Target, a DUF35 domain-containing protein: MTKQIPLVDYLVLDDGDPHLMARECTHCGARFFDRRNACANCFATEFTTVPVPTEGTVRTFTIVTFAAPGIPTPFIASVVDCDGTQVRANLINIDPDPEHVHDGMKVRLATYAIGTDAQGTEAIGFGFEPAT

Starting design, a 71-residue minibinder: SFYRMIQLFAEVVGYMNEEEAYRFLNAAREFTKEEFKEEFRELVEMGGNDLSEERFQHLFDMFWDFVKAQQ

Folding the sequences together gives this model.
């Protein structure tokens, strides 16, 4: 059985039901994915962890054609609005050209294996794919 | 430490996300030490990070050890 780990700690691999967990400021409701000591919006220090809806809409995107060695191009960098939570992620399983991608496009979270480490463990990343 | 090394690399470079950092570091398995040092310096410079040479060398040694451990 191949071991799998999420590349980022806010990606939960839930046996066929993967999702993201956001850190939500208890004071103002702002959401973040990174670890932080204080809310960037209101500076309060208390957070809860909440699941993010896996369906969303593309708020904006850019087709990226230049990247460091090892990073395949072109790819689609995007911000996806998941019911009020903004998620920066690539769009995947779609041709990276303007005829296939548009603002307002409906998408859903998808995971994929990025690579395998020396111990045979797969690193799992995520992106968003067309919902229809 | 796997997550921590990827996260730290992305943070040091400043404009890479964690997937980009992973893919670059994985591709670096095919680099010589000298090639990795040159690429890492270019990436740091493009990100605008103002690292002393001492700090740069320390981070380089740490990331190179990480790359070798993945082989």
């Amino acid at each position: 059985m191949t071991k799998q780990i999420p590349l980022v700690d806010y990606l939960v691999l839930d046996d066929g039901d993967p999702h993201l967990m956001a850190r939500e400021c208890t004071h103002c409701g702002a959401r973040f994915f990174d670890r932080r000591n204080a809310c960037a919006n209101c500076f309060a220090t208390e957070f809860t962890t909440v699941p993010v809806p896996t369906e969303g809409t593309v708020r904006t995107f850019t087709i990226v054609t230049f990247a460091a060695p090892g990073i395949p191009t072109p790819f689609i960098a995007s911000v996806v609005d998941c019911d009020g939570t903004q998620v920066r992620a690539n769009l995947i399983n779609i041709d990276p050209d303007p005829e296939h991608v548009h603002d307002g496009m409906k998408v859903r979270l998808a995971t994929y294996a990025i690579g395998t480490d020396a111990q045979g463990t797969e690193a799992i990343g995520f992106g968003f794919e067309p919902a229809t | 430490s796997f997550y921590r090394m990827i996260q730290l690399f992305a943070e040091v470079v400043g404009y890479m996300n964690e997937e980009e950092a992973y893919r670059f570091l994985n591709a670096a398995r095919e680099f010589t030490k000298e090639e990795f040092k040159e690429e890492f310096r270019e990436l740091v410079e493009m990100g605008g990070n103002d690292l002393s040479e001492e700090r740069f060398q320390h981070l380089f040694d740490m990331f190179w050890d990480f790359v070798k451990a993945q082989q």

The site combined a patch of strands with nearby loops. The binder's first helix placed Phe2, Tyr3 and Ile6 against the target's Ile5, Leu7 and Ala123. From its second helix, Glu18 lay on the target's Leu7 and Val8, Glu19 hydrogen-bonded to the target's Tyr112, and Tyr22 reached across the target's Leu7, Ile114, Gly115 and Ala123. Binder residues Glu20, Arg23, Phe24 and Phe31 met the target loop running from Pro69 to Pro72. All structures and outcomes here were computed, and none was checked by experiment.

Against the target, E18P made for a binder of about the same predicted strength. The binder's Glu18, at the start of the second helix, had packed against the target's Leu7 and Val8, and proline kept those contacts. Proline is often tolerated in a helix's first turn, and its ring offers a nonpolar surface suited to such neighbours. With no clear gain, the starting design remained the parent sequence.

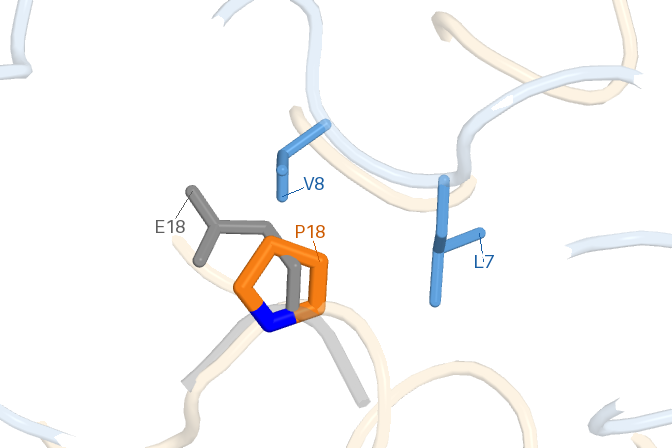
E18P beside the target's Leu7 and Val8, with the old side chain in gray, the new one in orange and target residues in blue. In every panel, a dashed line is a polar contact in that particular model; a bond that most other predictions lack is treated as absent in the text.

In silico, the F24L variant's affinity declined relative to the parent sequence. Phe24, in the binder's second helix, had rested on the target's Pro69, a common pairing of an aromatic face with a proline ring. The leucine variant could not be placed on the target with confidence, so its contacts offered no explanation. The mutation was dropped.

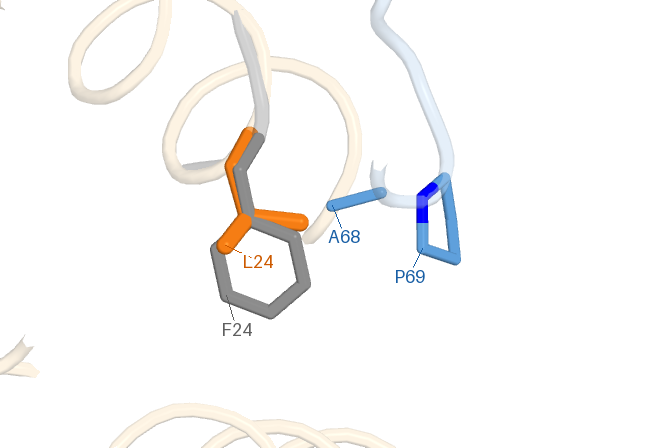
F24L with the target's Ala68 and Pro69.

For E18P, Y22F and M46R together, predicted binding was higher. The binder's Pro18 again covered the target's Leu7 and Val8. Phe22 kept the tyrosine's contacts with the target's Leu7, Ile114, Gly115 and Ala123, and shedding a hydroxyl may have suited that largely nonpolar surface. Position 46, in the third helix, had no lasting contact with the target as either residue. Elsewhere, the binder's Phe2 gained packing and its Tyr3 a hydrogen bond with the target's Asp117, while its Phe24 reached the target's Ala68. E18P alone had been neutral, but no single mutation could be credited. All three entered the parent sequence.

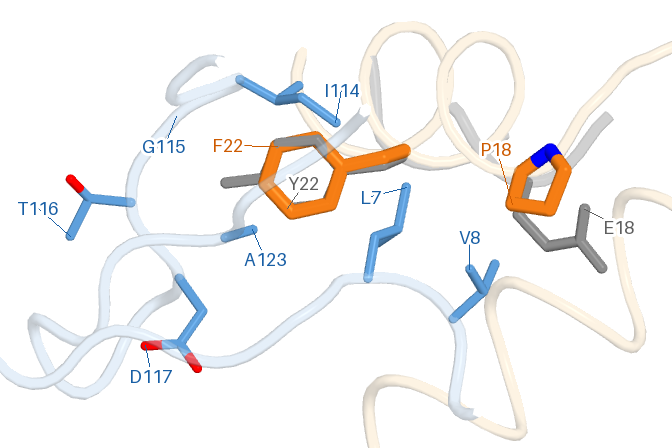
Y22F and E18P with the target's Leu7, Val8, Ile114 to Asp117 and Ala123.

Following Y3W, the modelled complex was more stable. Tyr3, in the binder's first helix, had packed on the target's Ile5 and Leu7 and hydrogen-bonded to its Asp117. Tryptophan preserved all of this, extended over the target's Gly115, Thr116, Asp117, Thr121 and Ala123, and added a hydrogen bond to the backbone of Thr121. The larger indole probably filled space between the strands' side chains that tyrosine left open. This apparently outweighed the loss of packing between binder Arg23 and target Ile114, and between binder Phe24 and target Ala68. Trp3 was carried forward.

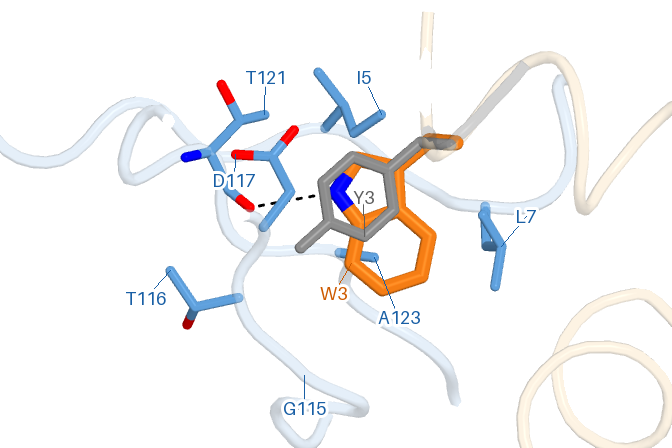
Y3W, with the old binder laid onto the new pose, among the target's Ile5, Leu7, Gly115 to Asp117, Thr121 and Ala123.

E19R, when placed in the parent sequence, was predicted to be strongly unfavorable to binding. The binder's Glu19 had packed against the target's Tyr112 and Ile114 and hydrogen-bonded to the tyrosine. Arginine kept the packing but lost the bond. A carboxylate readily accepts a hydrogen bond from a tyrosine hydroxyl, whereas arginine's side chain is a donor, which likely explained the decline. New contacts from binder Trp3 to target Ile114 and from binder Arg23 to target Pro72 did not compensate, and Glu19 stayed.

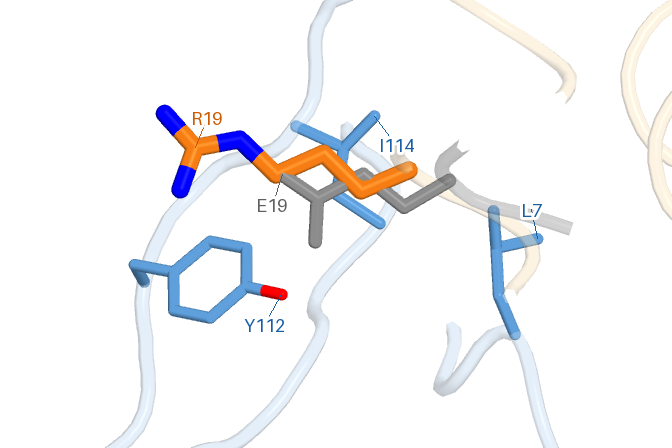
E19R with the target's Leu7, Tyr112 and Ile114.

Against the target, R23Y left the binder's computed strength essentially unchanged. In the parent sequence, the binder's Arg23 only grazed the target's Pro69 to Pro72 loop and Ile114. Tyrosine settled more firmly on the target's Ile71 and Pro72, yet the added packing brought no evident benefit, perhaps because this spot lay at the rim of the interface. It was not kept.

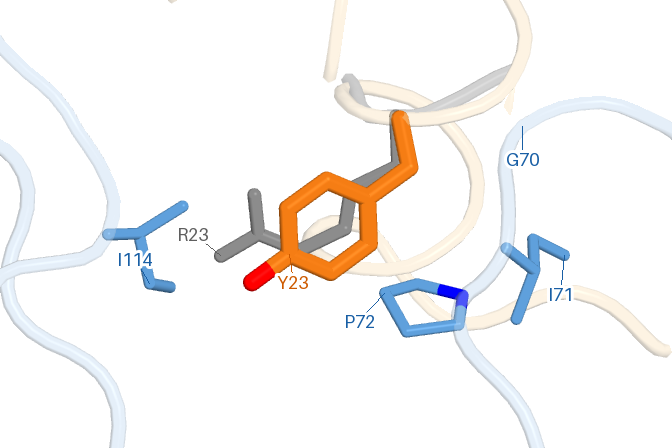
R23Y with the target's Gly70, Ile71, Pro72 and Ile114.

In silico, the affinity of the variant carrying F2N and R23L fell below that of the parent sequence. The binder's Asn2 still touched the target's Asp117, as Phe2 had, though with a smaller and more polar side chain. Leu23 replaced arginine's glancing contacts with packing on the target's Ile71, and the binder's Phe22 lost contact with the target's Gly115. Losing the aromatic ring at position 2 may have mattered, but the two mutations were not separated, and both were discarded.

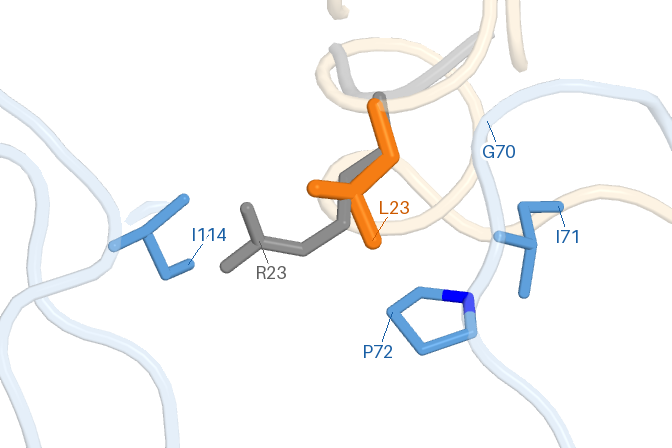
R23L with the target's Gly70, Ile71, Pro72 and Ile114.

For Q7F with A27S, predicted binding was much lower. Gln7, in the binder's first helix, had packed on the target's Leu7 and hydrogen-bonded to its backbone. Phenylalanine retained the packing but had no polar group to supply the bond. In the second helix, Ser27 formed a new hydrogen bond to the backbone of the target's Pro69, which alanine had only brushed. Leaving the backbone at Leu7 without its partner was a plausible cause, although a cost from the serine could not be excluded. The parent sequence stood.

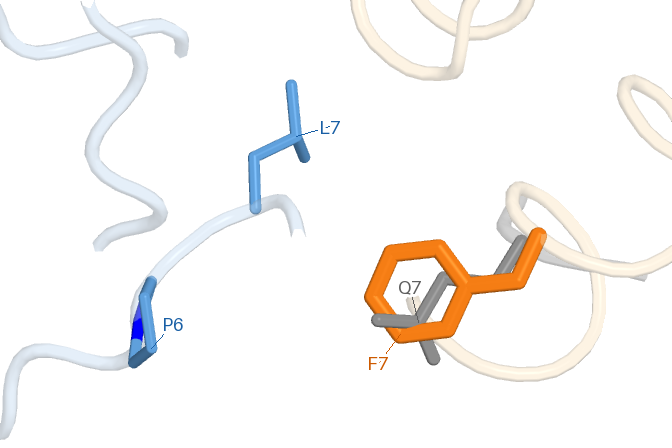
Q7F with the target's Pro6 and Leu7.

Following F24L and F31M, the modelled complex was about equally stable. The binder's Leu24 made only faint contact with the target's Ala68 and Pro69, while Met31, in a binder loop, took over phenylalanine's packing on Pro69. F24L alone had fared worse in the starting design, so an aromatic residue at 24 was not always required. The improved parent sequence or the flexible methionine might have cushioned the change. Neither mutation was retained.

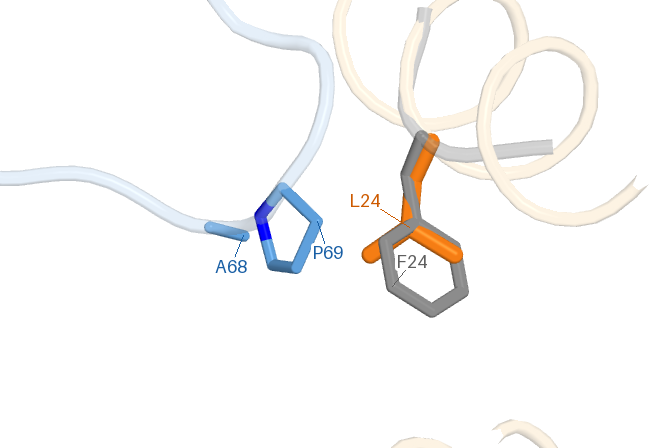
F24L with the target's Ala68 and Pro69.

The pair W3R and Q7I appeared highly unfavorable to computed binding. The binder's Arg3 still packed on the target's Ile5 and Leu7 and found a hydrogen bond to the backbone of Pro6. However, it gave up tryptophan's spread over Gly115 to Asp117, Thr121 and Ala123, along with the indole residue's hydrogen bonds. The binder's Ile7 scarcely reached the target's Leu7 and could not bond to its backbone. Binder Phe22 and Arg23 picked up packing on target Leu7 and Ile114, respectively, but the first helix had lost much of its hold, probably through both mutations. They were set aside.

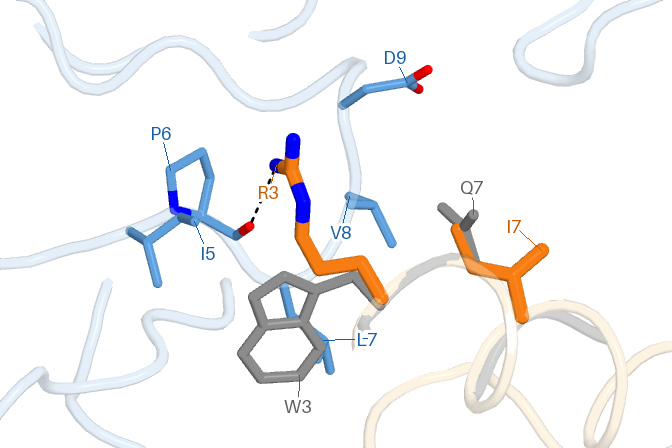
W3R and Q7I, with the old binder laid onto the new pose, beside the target's Ile5 to Asp9.

Against the target, F24W gave a binder predicted to be on a level with the parent sequence. The binder's Trp24 kept the contact with the target's Pro69 and added one with Ala68. Extra ring area seemed to earn little against this loop, unlike on the strands beside binder position 3. Phe24 remained.

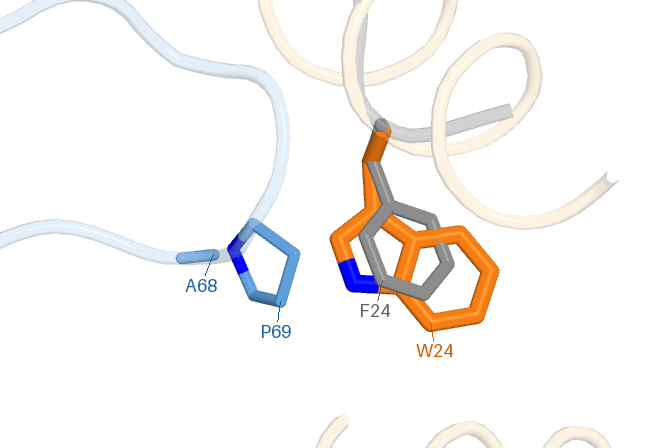
F24W with the target's Ala68 and Pro69.

In silico, the variant combining P18Y, E20M and R23M lost affinity relative to the parent sequence. The binder's Tyr18 touched the same target residues as proline, Leu7 and Val8. Met20 added the target's Phe75 to the existing contact with Ile71, and Met23 packed on the target's Ile71 and Pro72. Binder Phe24 regained target Ala68, but binder Trp3 lost target Leu7. More nonpolar contact along the second helix may have come at the expense of the tryptophan's seating, though the contacts did not single out a cause. None of the three was adopted.

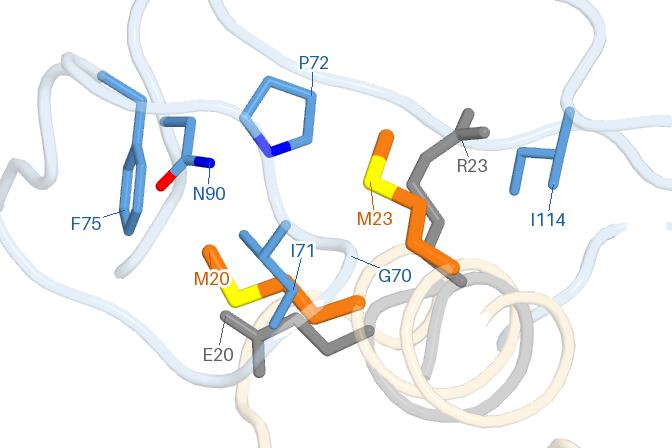
R23M and E20M with the target's Gly70, Ile71, Pro72, Phe75, Asn90 and Ile114.

For E19I, predicted binding dropped sharply. Like arginine before it, the binder's Ile19 packed on the target's Tyr112 and Ile114 without hydrogen-bonding to the tyrosine. Binder Phe22 also lost target Gly115. A charged and a nonpolar replacement had now shared the same missing bond and a similarly large decline, suggesting that glutamate's acceptor group mattered more than its packing. Glu19 was kept.

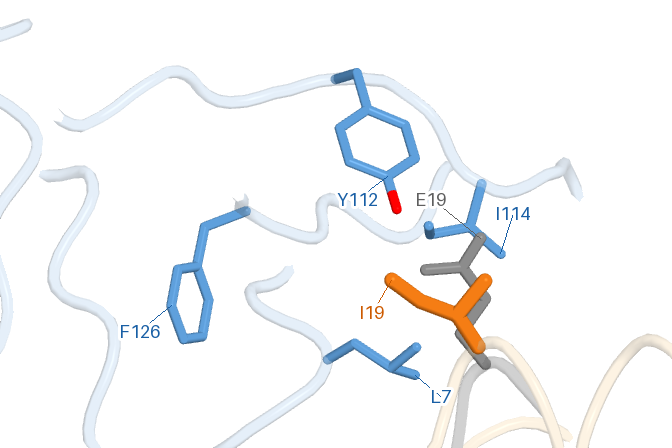
E19I with the target's Leu7, Tyr112, Ile114 and Phe126.

Following R23Q, the computed stability of the complex held steady. The binder's Gln23 packed on the target's Ile71 and Pro72, as tyrosine had. Since aromatic and neutral polar side chains both stood in for arginine without clear effect, the positive charge seemed dispensable. The parent sequence was unchanged.

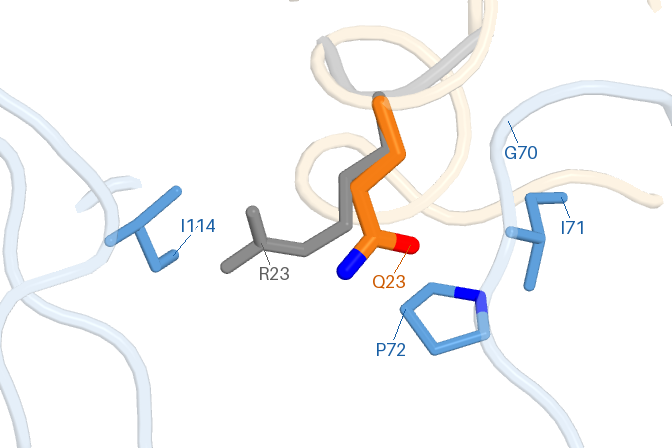
R23Q with the target's Gly70, Ile71, Pro72 and Ile114.

W3Y with R46Q, placed in the parent sequence, was predicted to be unfavorable to binding. The binder's Tyr3 held the target's Ile5 and Leu7 and the hydrogen bond to Asp117, but surrendered the wider packing and the bond to the Thr121 backbone. Binder Gln7 also lost its backbone bond to target Leu7, while binder Arg23 gained target Ile114. Position 46 stayed clear of the target. Because Y3W alone had helped, its reversal was the likelier cause. Both mutations were dropped.

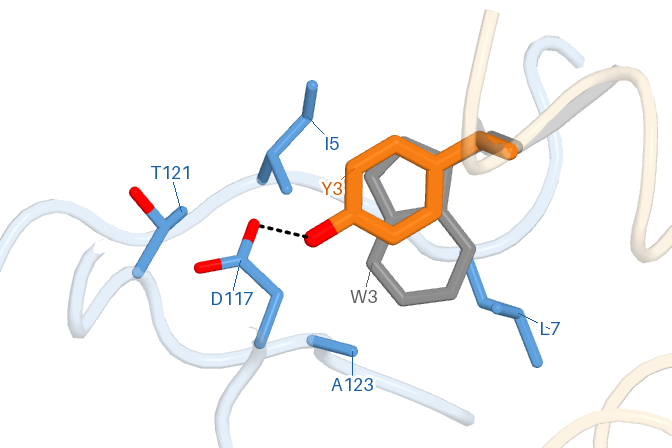
W3Y, with the old binder laid onto the new pose, among the target's Ile5, Leu7, Asp117, Thr121 and Ala123.

Against the target, E20Q with L43V made for a better predicted binder. The binder's Gln20 packed on the target's Ile71 as glutamate had, but without a charge beside that nonpolar side chain. Val43, in the third helix, just brushed the target's Ala68, where leucine had made no lasting contact. The binder's Met16, Arg23 and Phe24 gained packing on the target's Ile71, Pro72 and Ala68, respectively, while its Phe22 lost the target's Gly115. The pair may have let the binder settle closer to the loop, though neither was tested alone. Both were carried forward.

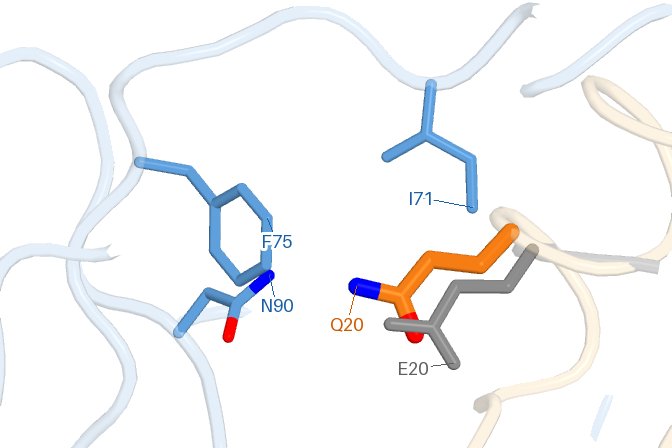
E20Q with the target's Ile71, Phe75 and Asn90.

That variant was the best overall, carrying Y3W, E18P, E20Q, Y22F, L43V and M46R. It was predicted to bind far better than the starting design, with a confidently modelled interface.

Final design: SFWRMIQLFAEVVGYMNPEQAFRFLNAAREFTKEEFKEEFREVVERGGNDLSEERFQHLFDMFWDFVKAQQ

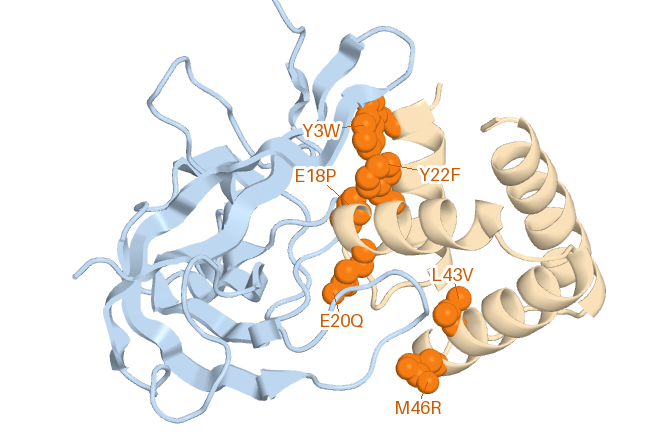
The final complex, with the target in pale blue, the binder in pale orange and side chains that differ from the start as orange spheres.

For this target, the predictions favored tryptophan at binder position 3, spanning the target's Ile5, Leu7 and Ala123 and hydrogen-bonding to Asp117 and the Thr121 backbone. They favored glutamate at binder position 19 as an acceptor for the target's Tyr112. Glutamine at binder position 7, bonded to the target's Leu7 backbone, also looked important, though it was only replaced alongside other mutations. Around these, the best design placed Phe2 on the target's Asp117, Pro18 on Leu7 and Val8, Phe22 on Ile114, and Met16, Gln20, Phe24 and Phe31 along the loop from Ala68 to Pro72. Binder position 23 tolerated tyrosine or glutamine, and a larger ring at 24 added no clear benefit. The predictions argued against replacing Trp3 with tyrosine or arginine, and against trading the hydrogen bonds of Glu19 or Gln7 for packing alone.